# Editing a minibinder against ribosomal-protein-alanine N-acetyltransferase

The binder covers a mixed surface on ribosomal-protein-alanine N-acetyltransferase from unclassified Nitrospirota: a helix and its neighbouring loops, several strands, and a loop rich in aspartate and tyrosine. The binder has 87 residues, forming three helices and a short tail.

Target sequence: MGKATGITIDFMKKEDLDQVMAIEQSSFSMPWSRNLFLSEFRSPSVSRLLVALVPDAPVRTIAGYLVFWLVAGEMHILNLATATGSRRLGIARRLVLAGLRHGYAKDARRAFLEVRVSNDPARKLYSSLGFTGTAVRRDYYDDPLEDAVLMTLEEGAFKSLVASLQEH

Starting binder: SAYTYTDEDVQDLLDDMREKLEQIEAKVRESAGDGDLQERYERRARKLEDLIAQYERAIAEAEDSDAQNRVVLRFFMIFQKEFIVQA

Folding the sequences together gives this model.
């Protein structure tokens, strides 16, 4: 992922929410509200929020974010978005890898997500990380009404992926 | 977690679910010319109506702040997973 080599990943801060909301509103037809993001901050037993930071910016500048849960040995990806531009997939990949590494260190051994059946770029991203489609959830998404694919990263693939990130 | 949900947090979740219900109900009205699509949105609206009713009952039955925290977290997770995922 040479195109994202200057990007750093950090925990989201509440002051990031103005920039996060701008990205959310430009990324989704049914964006999360600010209160939904605040609810994730209020659920620290399960919720984790990460941001990708633009390198060498004069002020803290958000290029993307990831929200996920860690519960009962499982990681659940809930929201992933990046600021516009040609670097979206590289930033998104960096965010997911950072989340998986953190989750594995916190004893997650399987990861799950839902994605619109029509979202080929996201499905290709997750497949490239070892996720596989394991179910279809009918009429899961609104506006437009659309099925989701449930994608799963199984324990063996999860372990292998994290091991490859440790550079030995 | 040690986080204690406030009365405002309890109400905020309810408001978020009701706002989503209004969005789905708007889709029911917008789909009036397509009976299949309208029925599919109606089923989604009923699913969320049922979740809201279950939440209200569970909050009313919570005997202390620990029980209330468990209820809020549980329903927050169900709502997010069933209606709000953006992955």
């Amino acid at each position: 992922m040479g195109k994202a080599t200057g990007i750093t990943i950090d925990f989201m801060k509440k002051e990031d929410l103005d920039q996060v909301m701008a990205i959310e509103q430009s990324s989704f037809s049914m964006p999360w509200s600010r209160n939904l993001f605040l609810s994730e901050f209020r659920s620290p037993s399960v919720s984790r929020l990460l941001v990708a930071l633009v390198p060498d910016a004069p002020v803290r500048t958000i290029a993307g974010y990831l929200v996920f849960w860690l519960v009962a040995g499982e990681m659940h990806i809930l929201n992933l978005a990046t600021a516009t531009g040609s670097r979206r997939l590289g930033i998104a990949r960096r965010l997911v890898l950072a989340g998986l590494r953190h989750g594995y260190a916190k004893d997650a051994r399987r990861a799950f997500l839902e994605v619109r059946v029509s979202n080929d770029p996201a499905r290709k991203l997750y497949s490239s990380l070892g996720f596989t489609g394991t179910a279809v959830r009918r009429d899961y998404y609104d506006d437009p009404l659309e099925d989701a694919v449930l994608m799963t990263l199984e324990e063996g693939a999860f372990k292998s992926l994290v091991a490859s990130l440790q550079e030995h | 977690s040690a986080y204690t949900y406030t009365d405002e947090d309890v109400q905020d979740l309810l408001d978020d679910m009701r706002e989503k219900l209004e969005q789905i109900e708007a889709k029911v009205r917008e789909s009036a010319g397509d009976g299949d699509l309208q029925e599919r949105y109606e089923r989604r609206a009923r699913k969320l109506e049922d979740l809201i009713a279950q939440y209200e009952r569970a909050i009313a039955e919570a005997e202390d702040s620990d029980a209330q925290n468990r209820v809020v977290l549980r329903f927050f997770m169900i709502f997010q997973k069933e209606f709000i995922v953006q992955a």

All structures and binding outcomes here are computed predictions, not laboratory measurements. Each mutant is made from, and compared with, the parent sequence, meaning the best binder so far.

## Mutant 1: Glu82Arg, Gln86Glu

Problem: Is it correct that this mutant outperforms the parent sequence?

Solution: No, it is predicted to bind far worse. Binder Gln86 hydrogen-bonds to target Glu24 and the backbones of Met30 and Leu78. Glutamate loses these bonds, and its new salt bridge to target Arg116 apparently does not compensate. Binder residue 82 only grazes target Tyr140 before and after, but may share the blame.

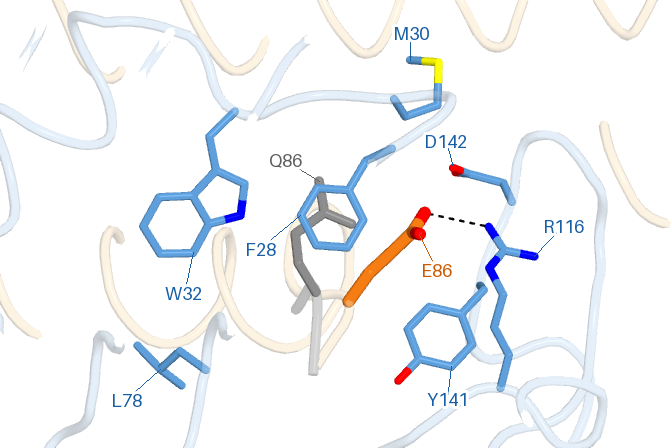
Gln86Glu, with the old side chain gray, the new one orange, and target residues including Phe28, Met30 and Arg116 blue. Dashes in these pictures mark polar contacts in a single prediction; the text goes by what most predictions agree on, which may be fewer bonds.

## Mutant 2: Tyr3His, Asp9Glu

Problem: Is this version a better binder than the parent sequence?

Solution: No, the predictions are on par, and neither edit is kept. Histidine largely gives up the tyrosine's packing against target Arg42 and Pro44. Binder Glu9 preserves the salt bridge to Arg42 and adds packing, so the effects may cancel.

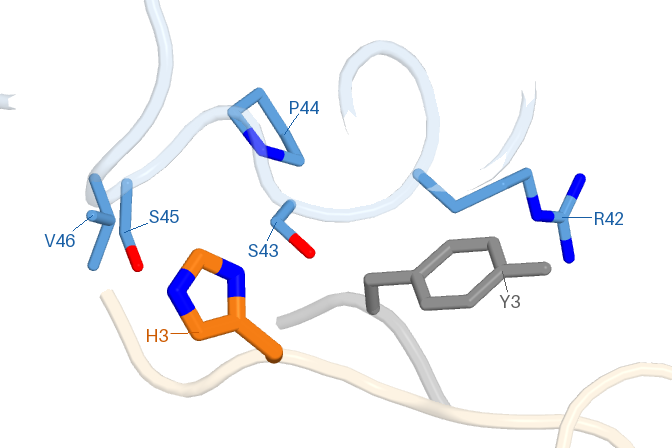
Tyr3His beside target Arg42, Ser43 and Pro44.

## Mutant 3: Tyr41Val, Arg43Lys, Leu73Phe

Problem: Would these edits tighten or loosen the grip on the target?

Solution: Loosen it, by prediction. Binder Tyr41 rests against target Leu145 and hydrogen-bonds to its backbone, whereas valine scarcely reaches it. Binder residue 43 has little contact either way, and Phe73 gains packing with target Val46. Losing the tyrosine is the likeliest cause, though it is not tested alone.

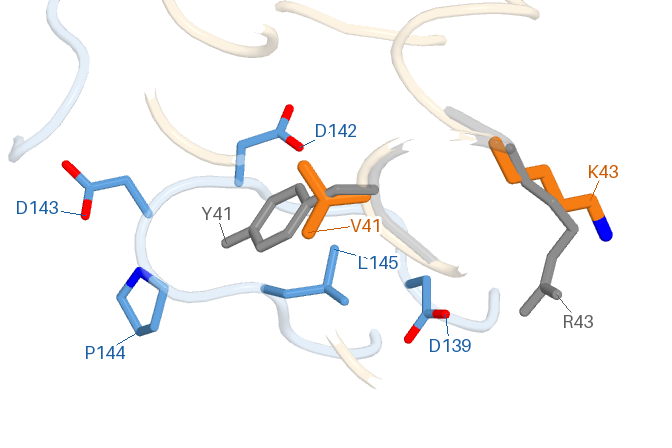
Tyr41Val and Arg43Lys near target Asp139 and Leu145.

## Mutant 4: Lys47Met, Gln80Lys

Problem: What is the verdict on this pair: tighter, looser or the same binding?

Solution: Tighter in the model, and this becomes the parent sequence. Binder Gln80, in the third helix, lies against target Trp32 and Trp69 and hydrogen-bonds to Glu40. Lysine keeps that packing, forms a salt bridge with Glu40, and hydrogen-bonds to target Ser39 and the Leu36 backbone. Its hydrocarbon stem and charged tip seem well matched to aromatic rings beside an acid. Binder residue 47 makes no lasting contact, although its contribution cannot be separated.

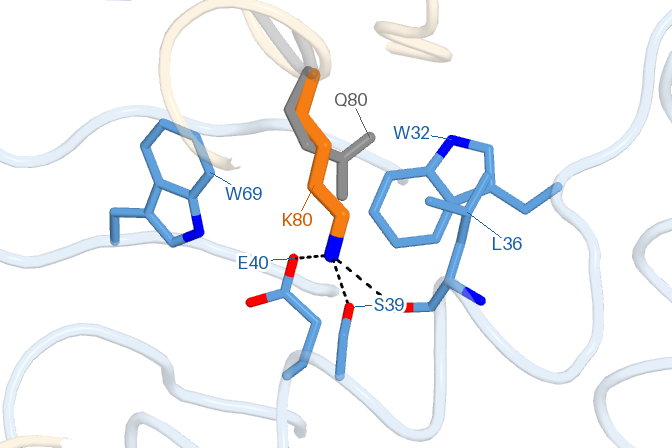
Gln80Lys among target Trp32, Leu36, Ser39, Glu40 and Trp69.

## Mutant 5: Glu82Met

Problem: Is it fair to say that Glu82Met outperforms the parent sequence?

Solution: No, its predicted binding is far weaker. In this parent sequence, binder Glu82 forms a salt bridge with target Arg137. Neutral methionine only brushes target Tyr140, so the lost charge pair may explain the drop.

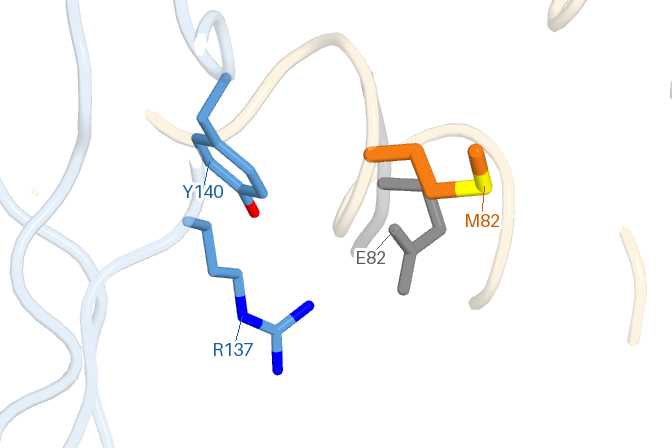
Glu82Met near target Arg137 and Tyr140.

## Mutant 6: Arg40Lys

Problem: Does Arg40Lys make a better binder than the parent sequence?

Solution: No, it is modelled as a poorer one. At this second-helix position, both side chains touch target Leu145 and pair with Asp139. Nearby, binder Arg44 loses its hydrogen bond to the Asp139 backbone, but the edited residue's own contacts do not explain the result.

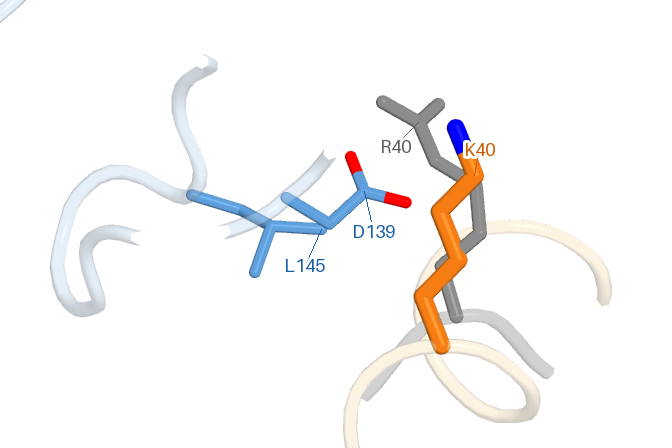
Arg40Lys beside target Asp139 and Leu145.

## Mutant 7: Asp9Ser, Arg40Lys, Lys81Glu

Problem: Would this trio tighten or loosen the grip?

Solution: It is expected to loosen it greatly. Binder Lys81 hydrogen-bonds to target His76 and pairs with Glu114; glutamate loses both interactions and puts two negative charges together. Serine abandons target Arg42, and Arg40Lys is already unfavourable alone. All three may contribute.

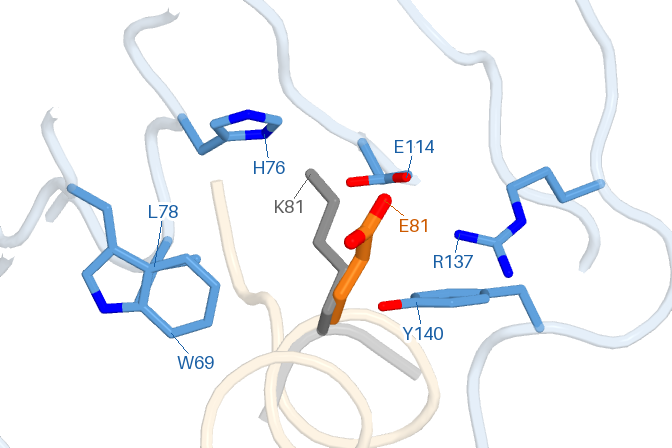
Lys81Glu near target His76, Glu114 and Tyr140.

## Mutant 8: Arg40Tyr, Arg44Met, Phe79Leu

Problem: Is binding tighter, looser or the same with these edits?

Solution: Far looser by prediction, and the binder cannot be placed reliably, so its new contacts are unknown. In the parent sequence, the two arginines pair with target Asp139 and Asp142, and the phenylalanine leans on target Leu36. Removing two positive charges facing an acidic loop is a plausible cause.

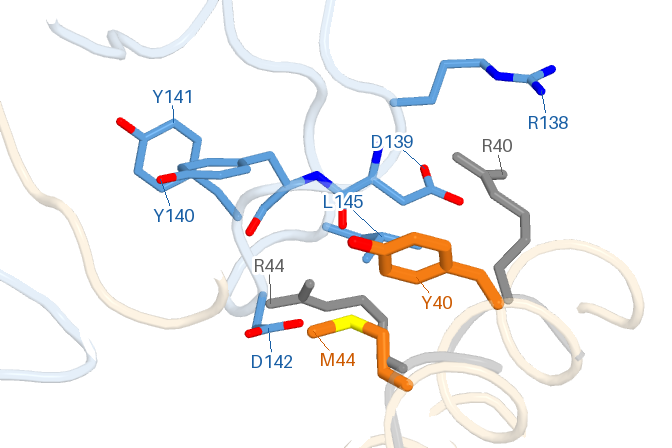
Arg40Tyr and Arg44Met, laid onto the parent sequence's pose, near target Asp139, Tyr140 and Asp142.

## Mutant 9: Arg40Ala, Lys80Met, Lys81Arg

Problem: Is it correct that this combination outperforms the parent sequence?

Solution: No, it is computed to underperform by a wide margin. Alanine loses the salt bridge to target Asp139. Methionine still meets target Trp32, Leu36 and Trp69 but cannot pair with Glu40. Arginine keeps the bridge to target Glu114 but approaches the like-charged Arg137. Charge matching appears to suffer at every edited site.

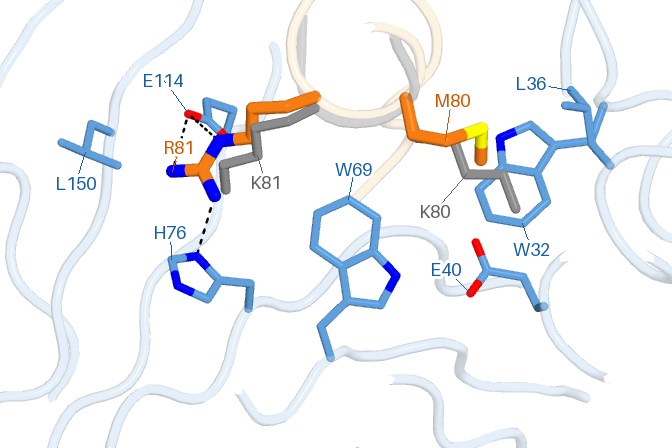
Lys80Met and Lys81Arg among target Trp32, Glu40, His76 and Glu114.

## Mutant 10: Phe79Arg

Problem: Is the Phe79Arg version a better binder than the parent sequence?

Solution: No, it is predicted to be much poorer. The phenylalanine sits against target Leu36, while arginine finds no stable partner. This hydrophobic spot probably needs a nonpolar neighbour.

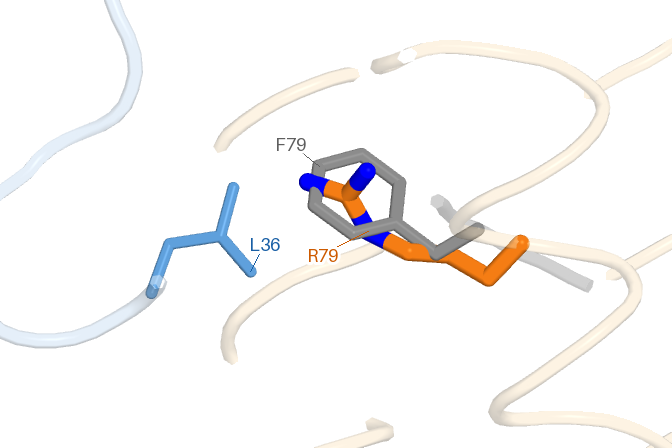
Phe79Arg near target Leu36.

## Mutant 11: Glu82Pro

Problem: Would Glu82Pro tighten or loosen the grip?

Solution: Loosen it sharply, in the model. Proline gains packing with target Tyr140 but, like methionine, loses the bridge to target Arg137. It may also distort the end of the binder's third helix.

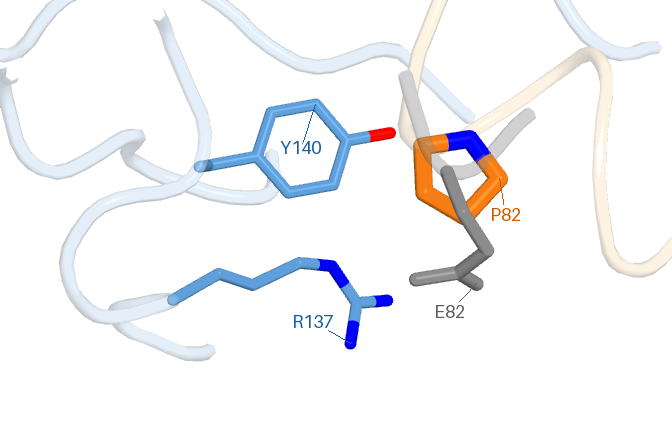
Glu82Pro near target Arg137 and Tyr140.

## Mutant 12: Ile84Met

Problem: What is the verdict on Ile84Met: tighter, looser or the same?

Solution: Predicted binding is tighter, and the edit joins the parent sequence. Both versions of this tail residue contact target Trp32 and Leu36 and make a backbone hydrogen bond to Trp32. Flexible, unbranched methionine may fit more comfortably, but the contacts do not show why it helps.

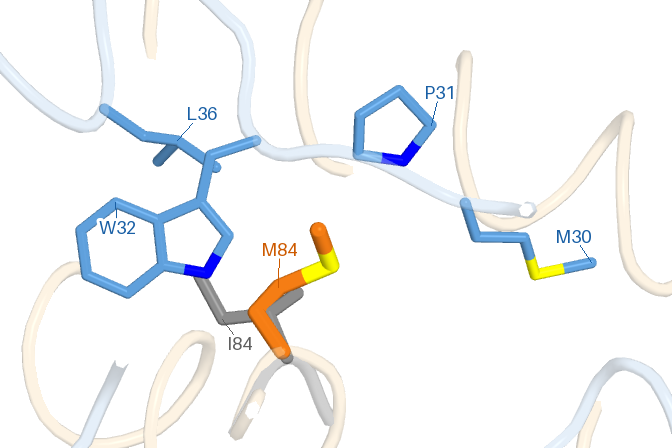
Ile84Met beside target Trp32 and Leu36.

## Mutant 13: Ala2Gly

Problem: Is it fair to say that Ala2Gly outperforms the parent sequence?

Solution: No, predicted performance is about the same, and the edit is not kept. Neither residue, near the binder's N-terminus, holds a contact with the target.

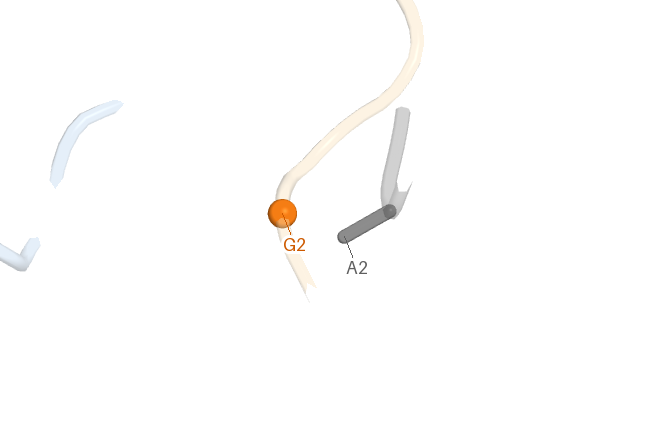
Ala2Gly, with no target residue close enough to draw.

## Mutant 14: Ile24Lys, Lys80Trp, Ala87Arg

Problem: Do these edits make a better binder than the parent sequence?

Solution: No, a far poorer one by prediction. Binder Lys24 adds a salt bridge to target Asp142, and binder Arg87 engages target Leu80, Val115 and Ala122, where alanine makes only glancing contacts. Tryptophan retains the packing at binder position 80 and hydrogen-bonds to target Glu40, but loses the salt bridge and the bonds to target Ser39 and Leu36. That loss, or the added bulk, may outweigh the gains.

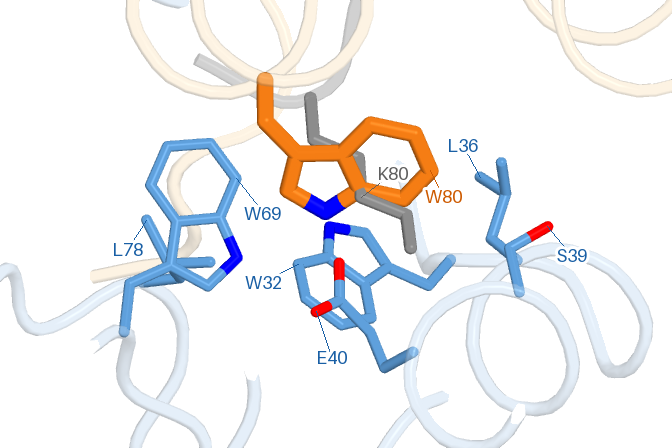
Lys80Trp among target Trp32, Leu36, Glu40 and Trp69.

## Mutant 15: Asp9Glu, Glu19Gln, Glu56Gln

Problem: Would this set tighten or loosen the grip?

Solution: Tighten it, in the model, and all three edits enter the parent sequence. The longer binder Glu9 adds packing to its salt bridge with target Arg42. Binder residues 19 and 56 have no lasting contact, but removing their negative charges may suit a site with many acids. Asp9Glu brings no gain alongside Tyr3His, so the credit remains uncertain.

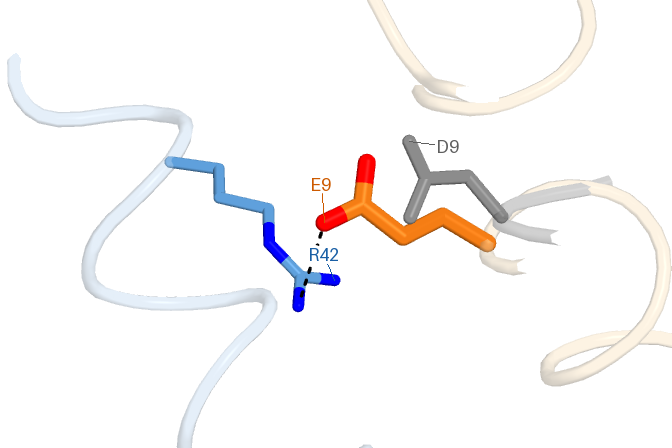
Asp9Glu beside target Arg42.

## Mutant 16: Met84Trp

Problem: Is binding tighter, looser or the same with Met84Trp?

Solution: Looser, as computed. Tryptophan keeps methionine's contacts and adds target Met30 and Pro31. However, binder Asp16 loses contact with target Ser33 and Leu36, and binder Lys20 with target Met30, suggesting that the large ring displaces the first helix.

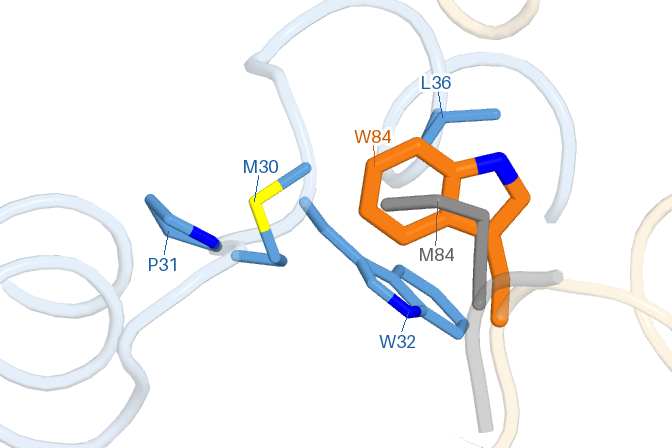
Met84Trp beside target Met30, Pro31, Trp32 and Leu36.

## Mutant 17: Asp16Ser

Problem: Is it correct that Asp16Ser outperforms the parent sequence?

Solution: No, it is predicted to underperform. Binder Asp16 hydrogen-bonds to target Ser33 and Asn35 and touches Leu36. Serine loses both bonds, probably because it is too short.

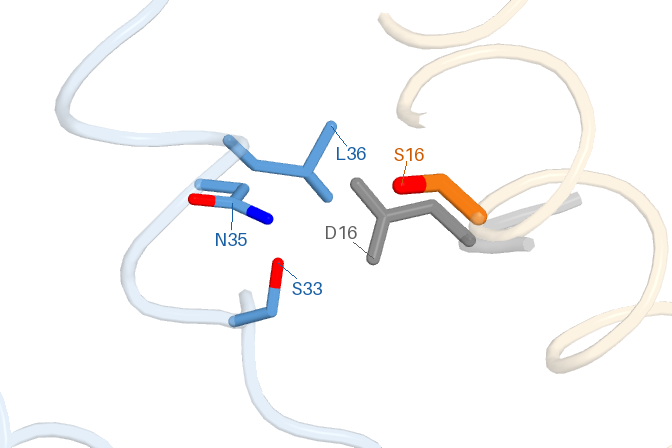
Asp16Ser near target Ser33, Asn35 and Leu36.

## What this target wants from a binder

The best design is mutant 15, carrying Asp9Glu, Glu19Gln, Lys47Met, Glu56Gln, Gln80Lys and Ile84Met. It is predicted to bind far better than the starting binder, with a confidently modelled interface.

Final binder: SAYTYTDEEVQDLLDDMRQKLEQIEAKVRESAGDGDLQERYERRARMLEDLIAQYQRAIAEAEDSDAQNRVVLRFFMIFKKEFMVQA

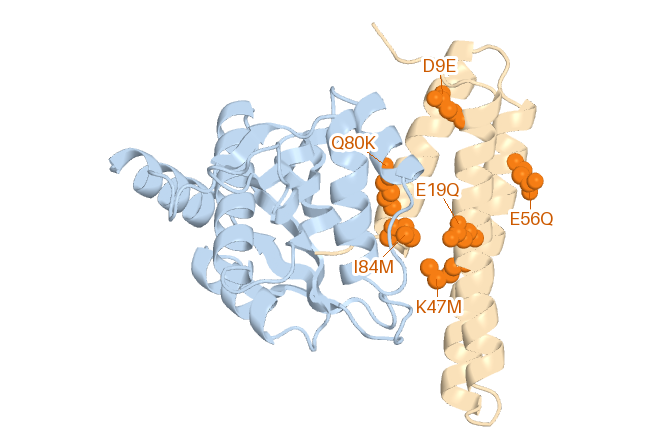
The final complex, with the target pale blue, the binder pale orange, and side chains that differ from the start as orange spheres.

In the binder's third helix, the predictions favour lysines at 80 and 81, facing target Glu40 and Glu114. Around target Trp32 and Leu36 they favour nonpolar cover from binder Phe79 and Met84, with methionine ahead of both isoleucine and tryptophan. In the tail, binder Gln86 supplies hydrogen bonds to the target backbone.

Along the target's acidic loop, they favour binder Arg40 over lysine, and appear to favour Tyr41 and Arg44, though these two are edited only in combinations. Acids suit selected binder sites: Asp16 beside target Ser33 and Asn35, position 9 beside target Arg42, and Glu82, although its bridge to target Arg137 comes and goes and is absent from the final model.

The predictions argue against an acid facing target Glu114, removing positive charge opposite target Glu40 or the acidic loop, and arginine in place of binder Phe79. Extra contacts from a bulky side chain do not guarantee tighter predicted binding when existing ones are lost.